An aspartate with a valine and a lysine beside it on the same helix marks this site on a DUF3597 domain-containing protein from Pseudomonadota. An 83-residue minibinder meets the site with its first two helices. All structures and binding effects described here are computed, and none is measured.

Target sequence: MGIFSSIWNKITGHKPKAAPQPTPAPSAQPAPGAAPAPTPALPPVDVEAVLSDLAASKGGGGNWRTSIVDLLKLLDLDSSLAARKELAEELNVHAGEHGSAEQNIALSKAVWKKLAENGGQVPASLRD

Starting binder: SEYDRAYIAFFRYAEPYVREQMKKAGVSKEKIDENLSEVINDIFGEFQKRNGEQALALVAQGRFAEEFRAAARQPLLAFLRRQ

This is the structural model for those sequences.
């Protein structure tokens, strides 16, 4: 499982903090013998909302929108140079030497682009 | 973008200072190379939290180096404690 898959799994597996509790009691409509219905297809993931909620719960996530280091830390993923080298190979990012400012910027943009390609809702300003 | 250019310029300014501080603290070259960009990233975040994006105003006031060193203190200490 690659580092990008870990990023995606953290974002799509995040449970938002408790919303105002829905108060409708469980329906009393019996469906006897109903097979477990397949869950409906999930709606597109609002990536910015998930990450904003995570950042708020941790007292801030730094510049997670624009910094790959801060994004990885926000998701409790390895943010080391070795991890970023591996992610760059996965996403074919070669804007400069590993660890350079240019490479880190390009890596952040590539992650946002890949998240959008996977069906995440991502603001256009972050993908470009 | 403006953010990208500011980040790049900050990184280039910070690198020799942060390398020297790590070296003076006895950090090996291998560990410096492995950790430098993450420490500089943390300093940039602290600098922005303290000063916003007012680096040009700080340069005009002759205060950029002072504010950079203030922003660098905690991230460097946190890194060195992990060594």
């Amino acid at each position: 499982m690659g580092i990008f898959s870990s990023i995606w799994n953290k974002i799509t597996g995040h449970k938002p903090k408790a919303a105002p509790q829905p108060t409708p009691a469980p329906s009393a409509q019996p469906a006897p013998g109903a097979a477990p219905a397949p869950t409906p297809a999930l709606p597109p993931v609002d990536v910015e909302a998930v990450l904003s909620d995570l950042a708020a719960s941790k007292g801030g996530g730094g510049n997670w929108r624009t910094s790959i280091v801060d994004l990885l830390k926000l998701l409790d993923l390895d943010s080391s140079l070795a991890a970023r080298k591996e992610l760059a190979e996965e996403l074919n990012v070669h804007a400069g030497e590993h660890g350079s400012a240019e490479q880190n910027i390009a890596l952040s943009k590539a992650v946002w682009k890949k998240l959008a390609e996977n069906g995440g809702q991502v603001p256009a300003s972050l993908r470009d | 973008s403006e953010y990208d250019r500011a980040y790049i310029a900050f990184f280039r300014y910070a690198e020799p200072y942060v390398r020297e501080q790590m070296k003076k603290a006895g950090v090996s070259k291998e560990k410096i190379d492995e950790n430098l960009s993450e420490v500089i990233n943390d300093i940039f975040g602290e600098f922005q939290k303290r000063n916003g994006e007012q680096a040009l105003a700080l340069v005009a006031q002759g205060r950029f180096a002072e504010e950079f060193r203030a922003a660098a203190r905690q991230p460097l200490l946190a890194f060195l404690r992990r060594q």

That aspartate is the target's Asp70, and it faces binder helix 2, while helix 1 lies against the target's Ala101 and Ile105. Each mutant carries one substitution in the binder and is compared with the incumbent, the best design so far.

## Arginine at 7

What happens with arginine in place of Tyr7, on helix 1?

Prediction: The mutant ranks worse. Tyrosine rests against the target's Ala101 and Ile105. Arginine keeps Ile105, touches Ser67 and hydrogen-bonds to the backbone of Thr66, but leaves Ala101. A flexible, charged chain probably covers this nonpolar patch less well than a ring.

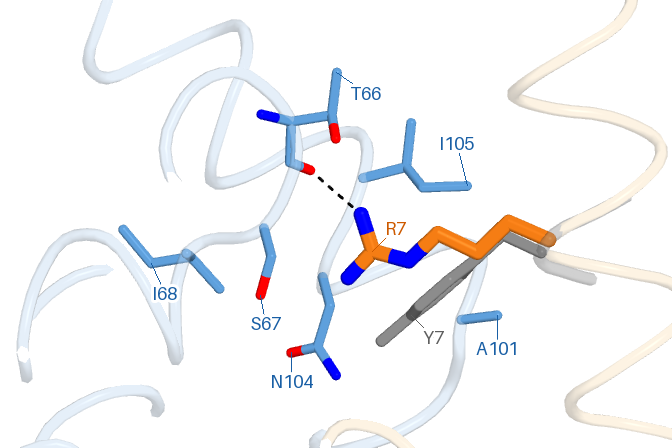
Arginine in place of Tyr7 near target Thr66, Ala101 and Ile105, with the old side chain gray, the new one orange and target residues blue. Each close-up shows one of several predicted models, with close polar atoms joined by dashes; some don't hold up in repeat predictions, and the text doesn't count them.

## Aspartate at 37

How does aspartate in place of Ser37, on helix 2, fare?

Prediction: Predicted binding is stronger, and this mutant becomes the incumbent. Serine hydrogen-bonds to the target's Arg84 and touches Gly99. Aspartate stays against Gly99, forms a salt bridge with Arg84 and adds a hydrogen bond to Asn104. Pairing opposite charges likely helps.

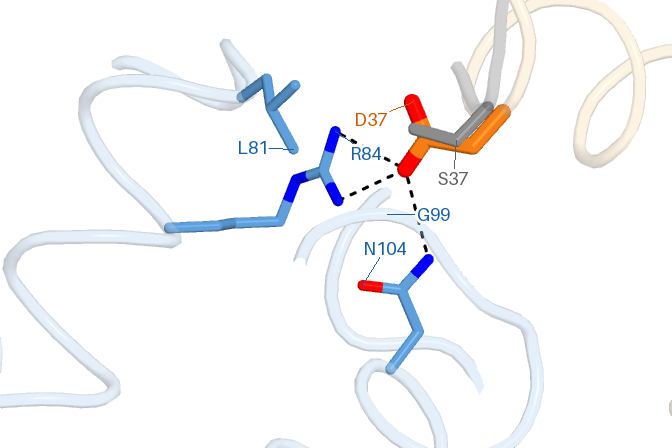
Aspartate in place of Ser37, with target Arg84, Gly99 and Asn104.

## Glutamate at 42

What follows from glutamate in place of Asp42, on helix 2?

Prediction: It ranks worse. Both acids form a salt bridge with the target's Lys73, and glutamate also escapes the nearby like charge of Asp70. That looks favorable, so the contacts do not explain the result.

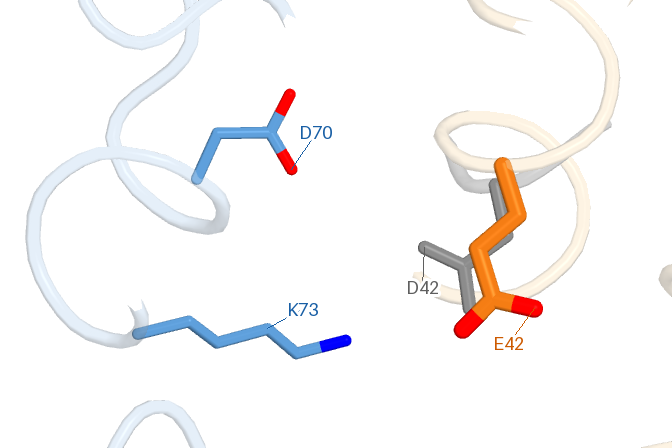
Glutamate in place of Asp42, with target Asp70 and Lys73.

## Leucine at 41

What does leucine in place of Asn41, on helix 2, do?

Prediction: It is predicted to destabilize the complex greatly. Asparagine hydrogen-bonds to the target's Ser67 and Asp70 while touching Val69. Leucine keeps only the Val69 contact, probably leaving those polar groups covered but unpartnered.

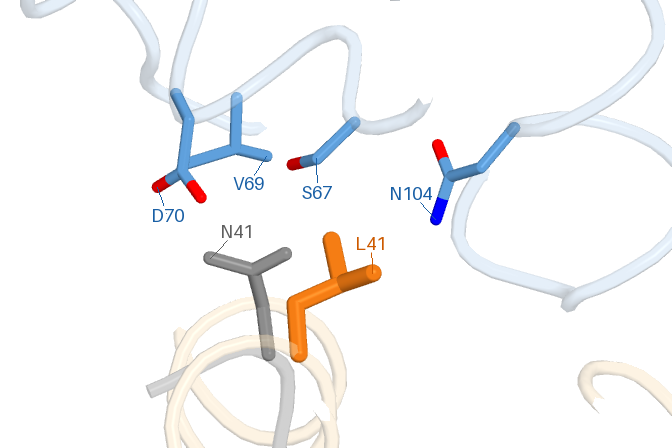
Leucine in place of Asn41, with target Ser67, Val69 and Asp70.

## Histidine at 41

And histidine in place of Asn41?

Prediction: This mutant ranks far worse. Histidine preserves the hydrogen bonds to the target's Ser67 and Asp70, keeps the Val69 contact and also presses against Asp70. No lost contact accounts for the drop, though the ring may be too bulky here.

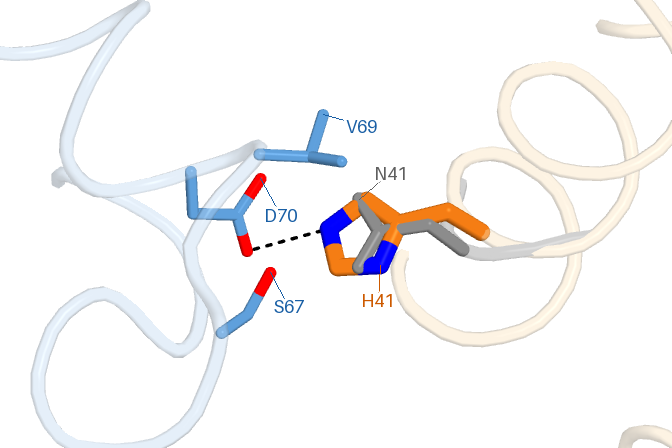
Histidine in place of Asn41, with target Ser67, Val69 and Asp70.

## Tyrosine at 11

What comes of tyrosine in place of Phe11, on helix 1?

Prediction: Predicted binding is weaker. Both rings lie against the target's Ala101, and the added hydroxyl hydrogen-bonds to the backbone of Gly99. The contacts offer no clear reason, but the new bond may not repay the cost of taking the hydroxyl out of water.

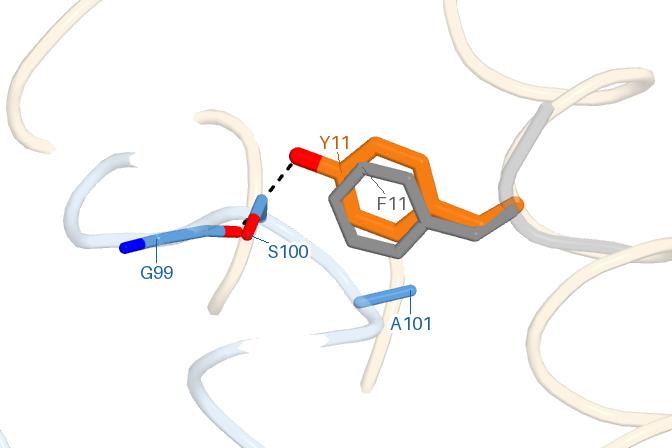
Tyrosine in place of Phe11, with target Gly99 and Ala101.

## Aspartate at 38

How does the complex respond to aspartate in place of Glu38, on helix 2?

Prediction: The ranking is far worse. In the incumbent, glutamate touches the target's Val69 and hydrogen-bonds to Ser79. Aspartate keeps Val69 and forms a salt bridge with Lys73, but loses Ser79, which suggests that reach matters.

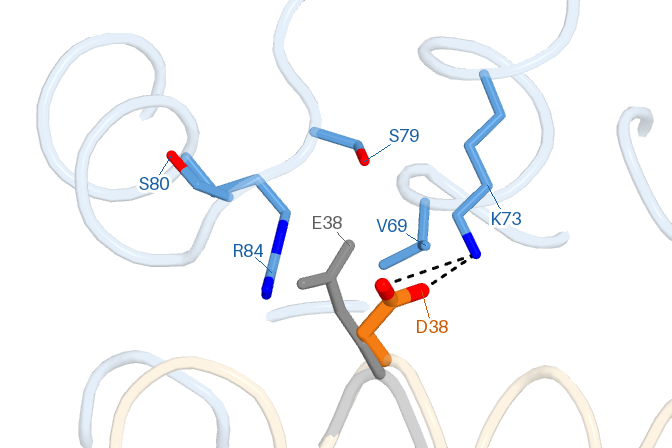
Aspartate in place of Glu38, with target Val69, Lys73 and Ser79.

## Asparagine at 38

What about asparagine in place of Glu38?

Prediction: It ranks worse, though less severely than aspartate. Asparagine hydrogen-bonds to the target's Lys73 but gives up Val69 and Ser79. Both shorter side chains miss Ser79, again pointing to length. Why the neutral one suffers less is unclear.

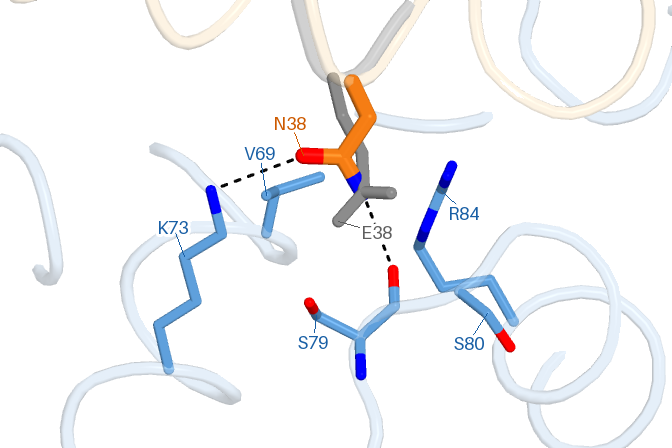
Asparagine in place of Glu38, with target Val69, Lys73 and Ser79.

## Asparagine at 45

What is the effect of asparagine in place of Gly45, on helix 2?

Prediction: The substitution is predicted to stabilize the complex and is carried forward alongside Asp37. Glycine only grazes the target's Asn63, whereas asparagine hydrogen-bonds to Asn63 and Asp70. An amide can both donate and accept hydrogen bonds, which likely suits this polar gap.

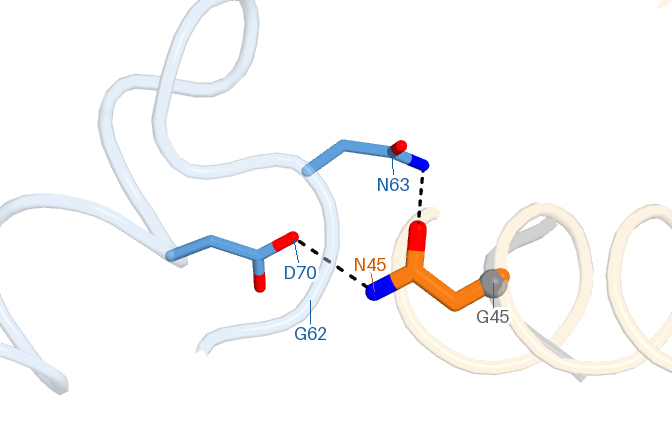
Asparagine in place of Gly45, with target Asn63 and Asp70.

## Glutamate at 4

Does glutamate in place of Asp4, early in helix 1, matter?

Prediction: The ranking is essentially unchanged, and the incumbent stays. Either acid touches the target's Ile105 and forms a salt bridge with Lys109. Glutamate lies more closely along Lys109, apparently to little effect.

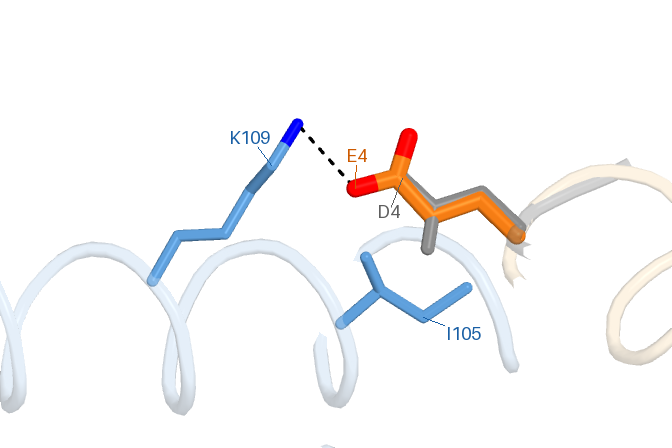
Glutamate in place of Asp4, with target Ile105 and Lys109.

## Glutamate at 41

How does glutamate in place of Asn41 fare?

Prediction: Predicted binding is much weaker. Glutamate still hydrogen-bonds to the target's Ser67, but leaves Val69 and trades the bond to Asp70 for a likely repulsion. Binder Gln48 also loses its hydrogen bond to target Asn63. Together, the variants suggest this spot needs a compact, neutral, polar side chain.

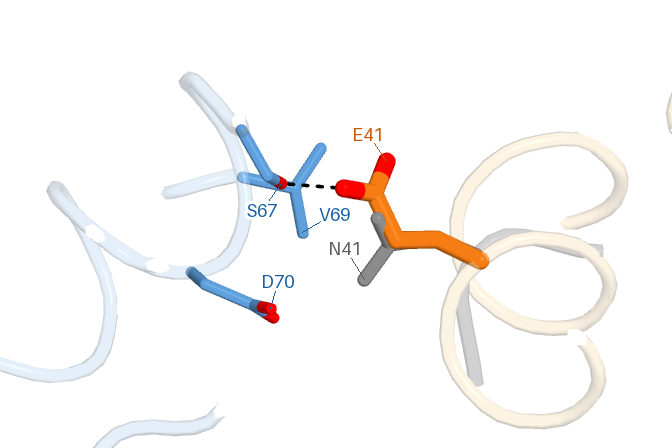
Glutamate in place of Asn41, with target Ser67, Val69 and Asp70.

## Tryptophan at 4

What happens with tryptophan in place of Asp4?

Prediction: The mutant ranks worse. The ring spreads over the target's Thr66, Ile105 and Lys109 without the salt bridge, and binder Ile8 loses touch with target Glu102. Its bulk may disturb how helix 1 sits.

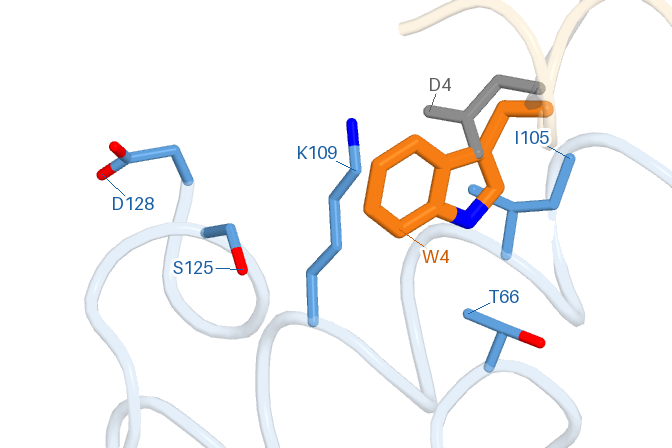
Tryptophan in place of Asp4, with target Thr66, Ile105 and Lys109.

## Leucine at 8

What does leucine in place of Ile8, on helix 1, bring?

Prediction: Predicted binding weakens. Leucine keeps isoleucine's contacts with the target's Glu102 and Ile105 and adds Ala101, while binder Tyr3 gains contact with target Asn63. These gains leave the outcome unexplained, although isoleucine's branching may fit better.

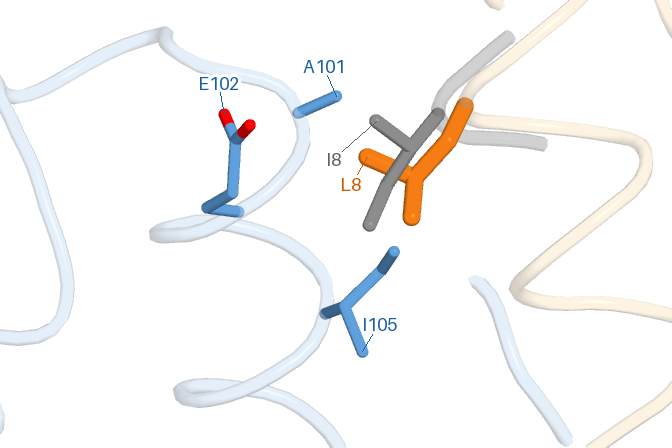
Leucine in place of Ile8, with target Ala101, Glu102 and Ile105.

## Proline at 4

What follows from proline in place of Asp4?

Prediction: It ranks better and joins Asp37 and Asn45 in the incumbent. Proline keeps the contact with the target's Ile105 and drops the Lys109 salt bridge. Binder Tyr3 loses its hydrogen bond to target Thr66 but now touches Asn63. Proline is often well suited to a helix's first turn, and may steady it without tryptophan's bulk.

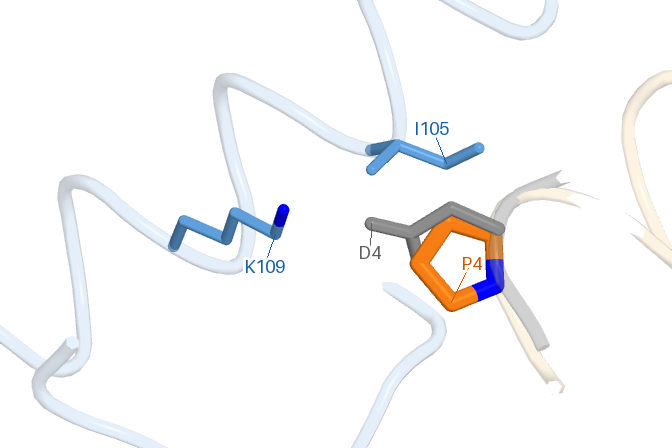
Proline in place of Asp4, with target Ile105 and Lys109.

## Isoleucine at 37

What comes of isoleucine in place of Asp37?

Prediction: The complex is predicted to be greatly destabilized. Isoleucine touches the target's Gly99 and Ser100 but cannot bond with Arg84 or Asn104. Binder Glu38 trades its bond to target Ser79 for contact with Lys73, and binder Pro4 and Tyr7 leave target Ile105 and Ala101, respectively. Losing this polar anchor seems to shift the whole binder.

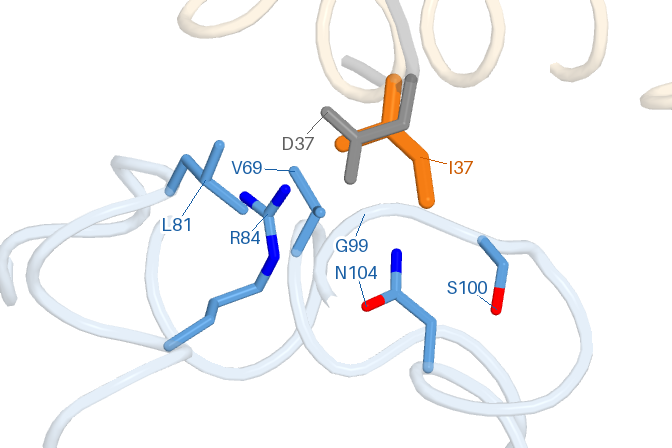
Isoleucine in place of Asp37, with target Arg84, Gly99, Ser100 and Asn104.

## Histidine at 11

How does histidine in place of Phe11 compare?

Prediction: It ranks about level, so phenylalanine stays. Either ring rests against the target's Ala101. Given tyrosine's result, the position seems to tolerate some polarity, provided the side chain grows no longer.

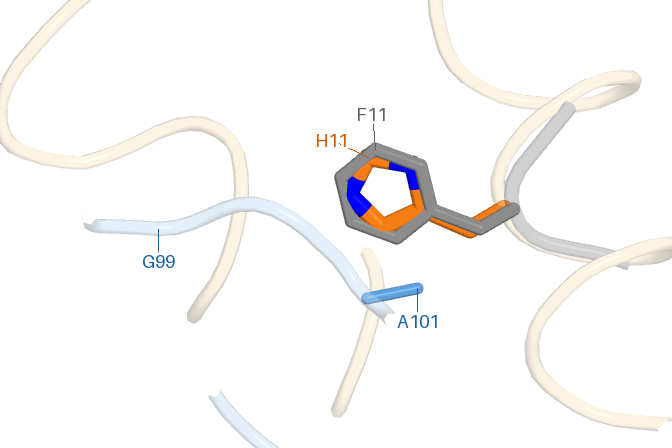
Histidine in place of Phe11, with target Gly99 and Ala101.

## Serine at 37

What is the effect of serine in place of Asp37?

Prediction: This reversal ranks worse. Serine keeps the contact with the target's Gly99, but offers Arg84 a hydrogen bond instead of a salt bridge and loses Asn104. The order of aspartate, serine, then isoleucine suggests that a polar group helps and a negative charge helps more.

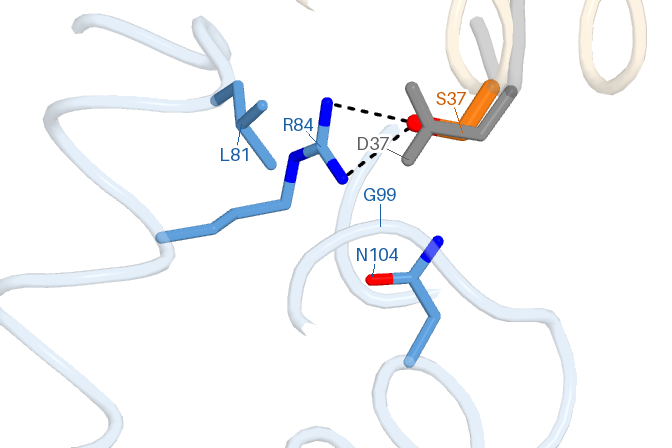
Serine in place of Asp37, with target Arg84, Gly99 and Asn104.

## What does this target want from a binder?

The best design carries Pro4, Asp37 and Asn45. It ranks far better than the start, and its interface is predicted with confidence.

Final binder: SEYPRAYIAFFRYAEPYVREQMKKAGVSKEKIDENLDEVINDIFNEFQKRNGEQALALVAQGRFAEEFRAAARQPLLAFLRRQ

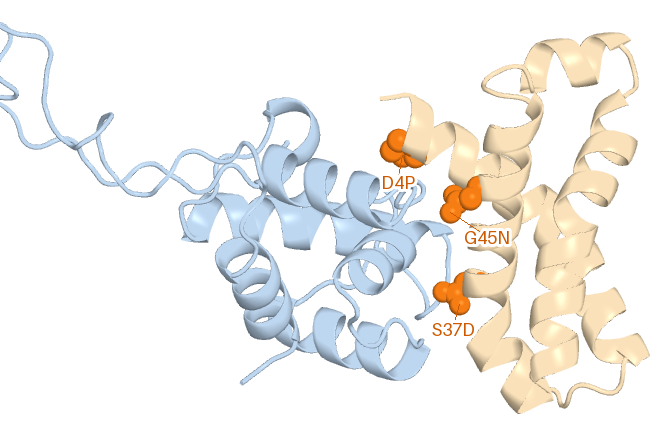
The final complex, with the target pale blue, the binder pale orange and the side chains that differ from the start as orange spheres.

The predictions favor closely fitted polar side chains on binder helix 2, where the largest losses occur. Position 37 prefers aspartate, facing the target's Arg84 and Asn104, and position 38 a glutamate long enough to reach Ser79. Asparagines at 41 and 45 share the target's Asp70 while bonding to Ser67 and Asn63, respectively. Position 42 prefers aspartate to glutamate beside the target's Lys73.

On helix 1, they favor proline at 4, tyrosine at 7, isoleucine at 8 and phenylalanine or histidine at 11, covering the target's surface around Ala101 and Ile105. A salt bridge to its Lys109 appears dispensable.

They disfavor nonpolar side chains at 37 or 41, a ring or an acid at 41, a shorter chain at 38 and tryptophan at 4. Extra contacts alone are a poor guide, since several mutants gain them and still rank worse.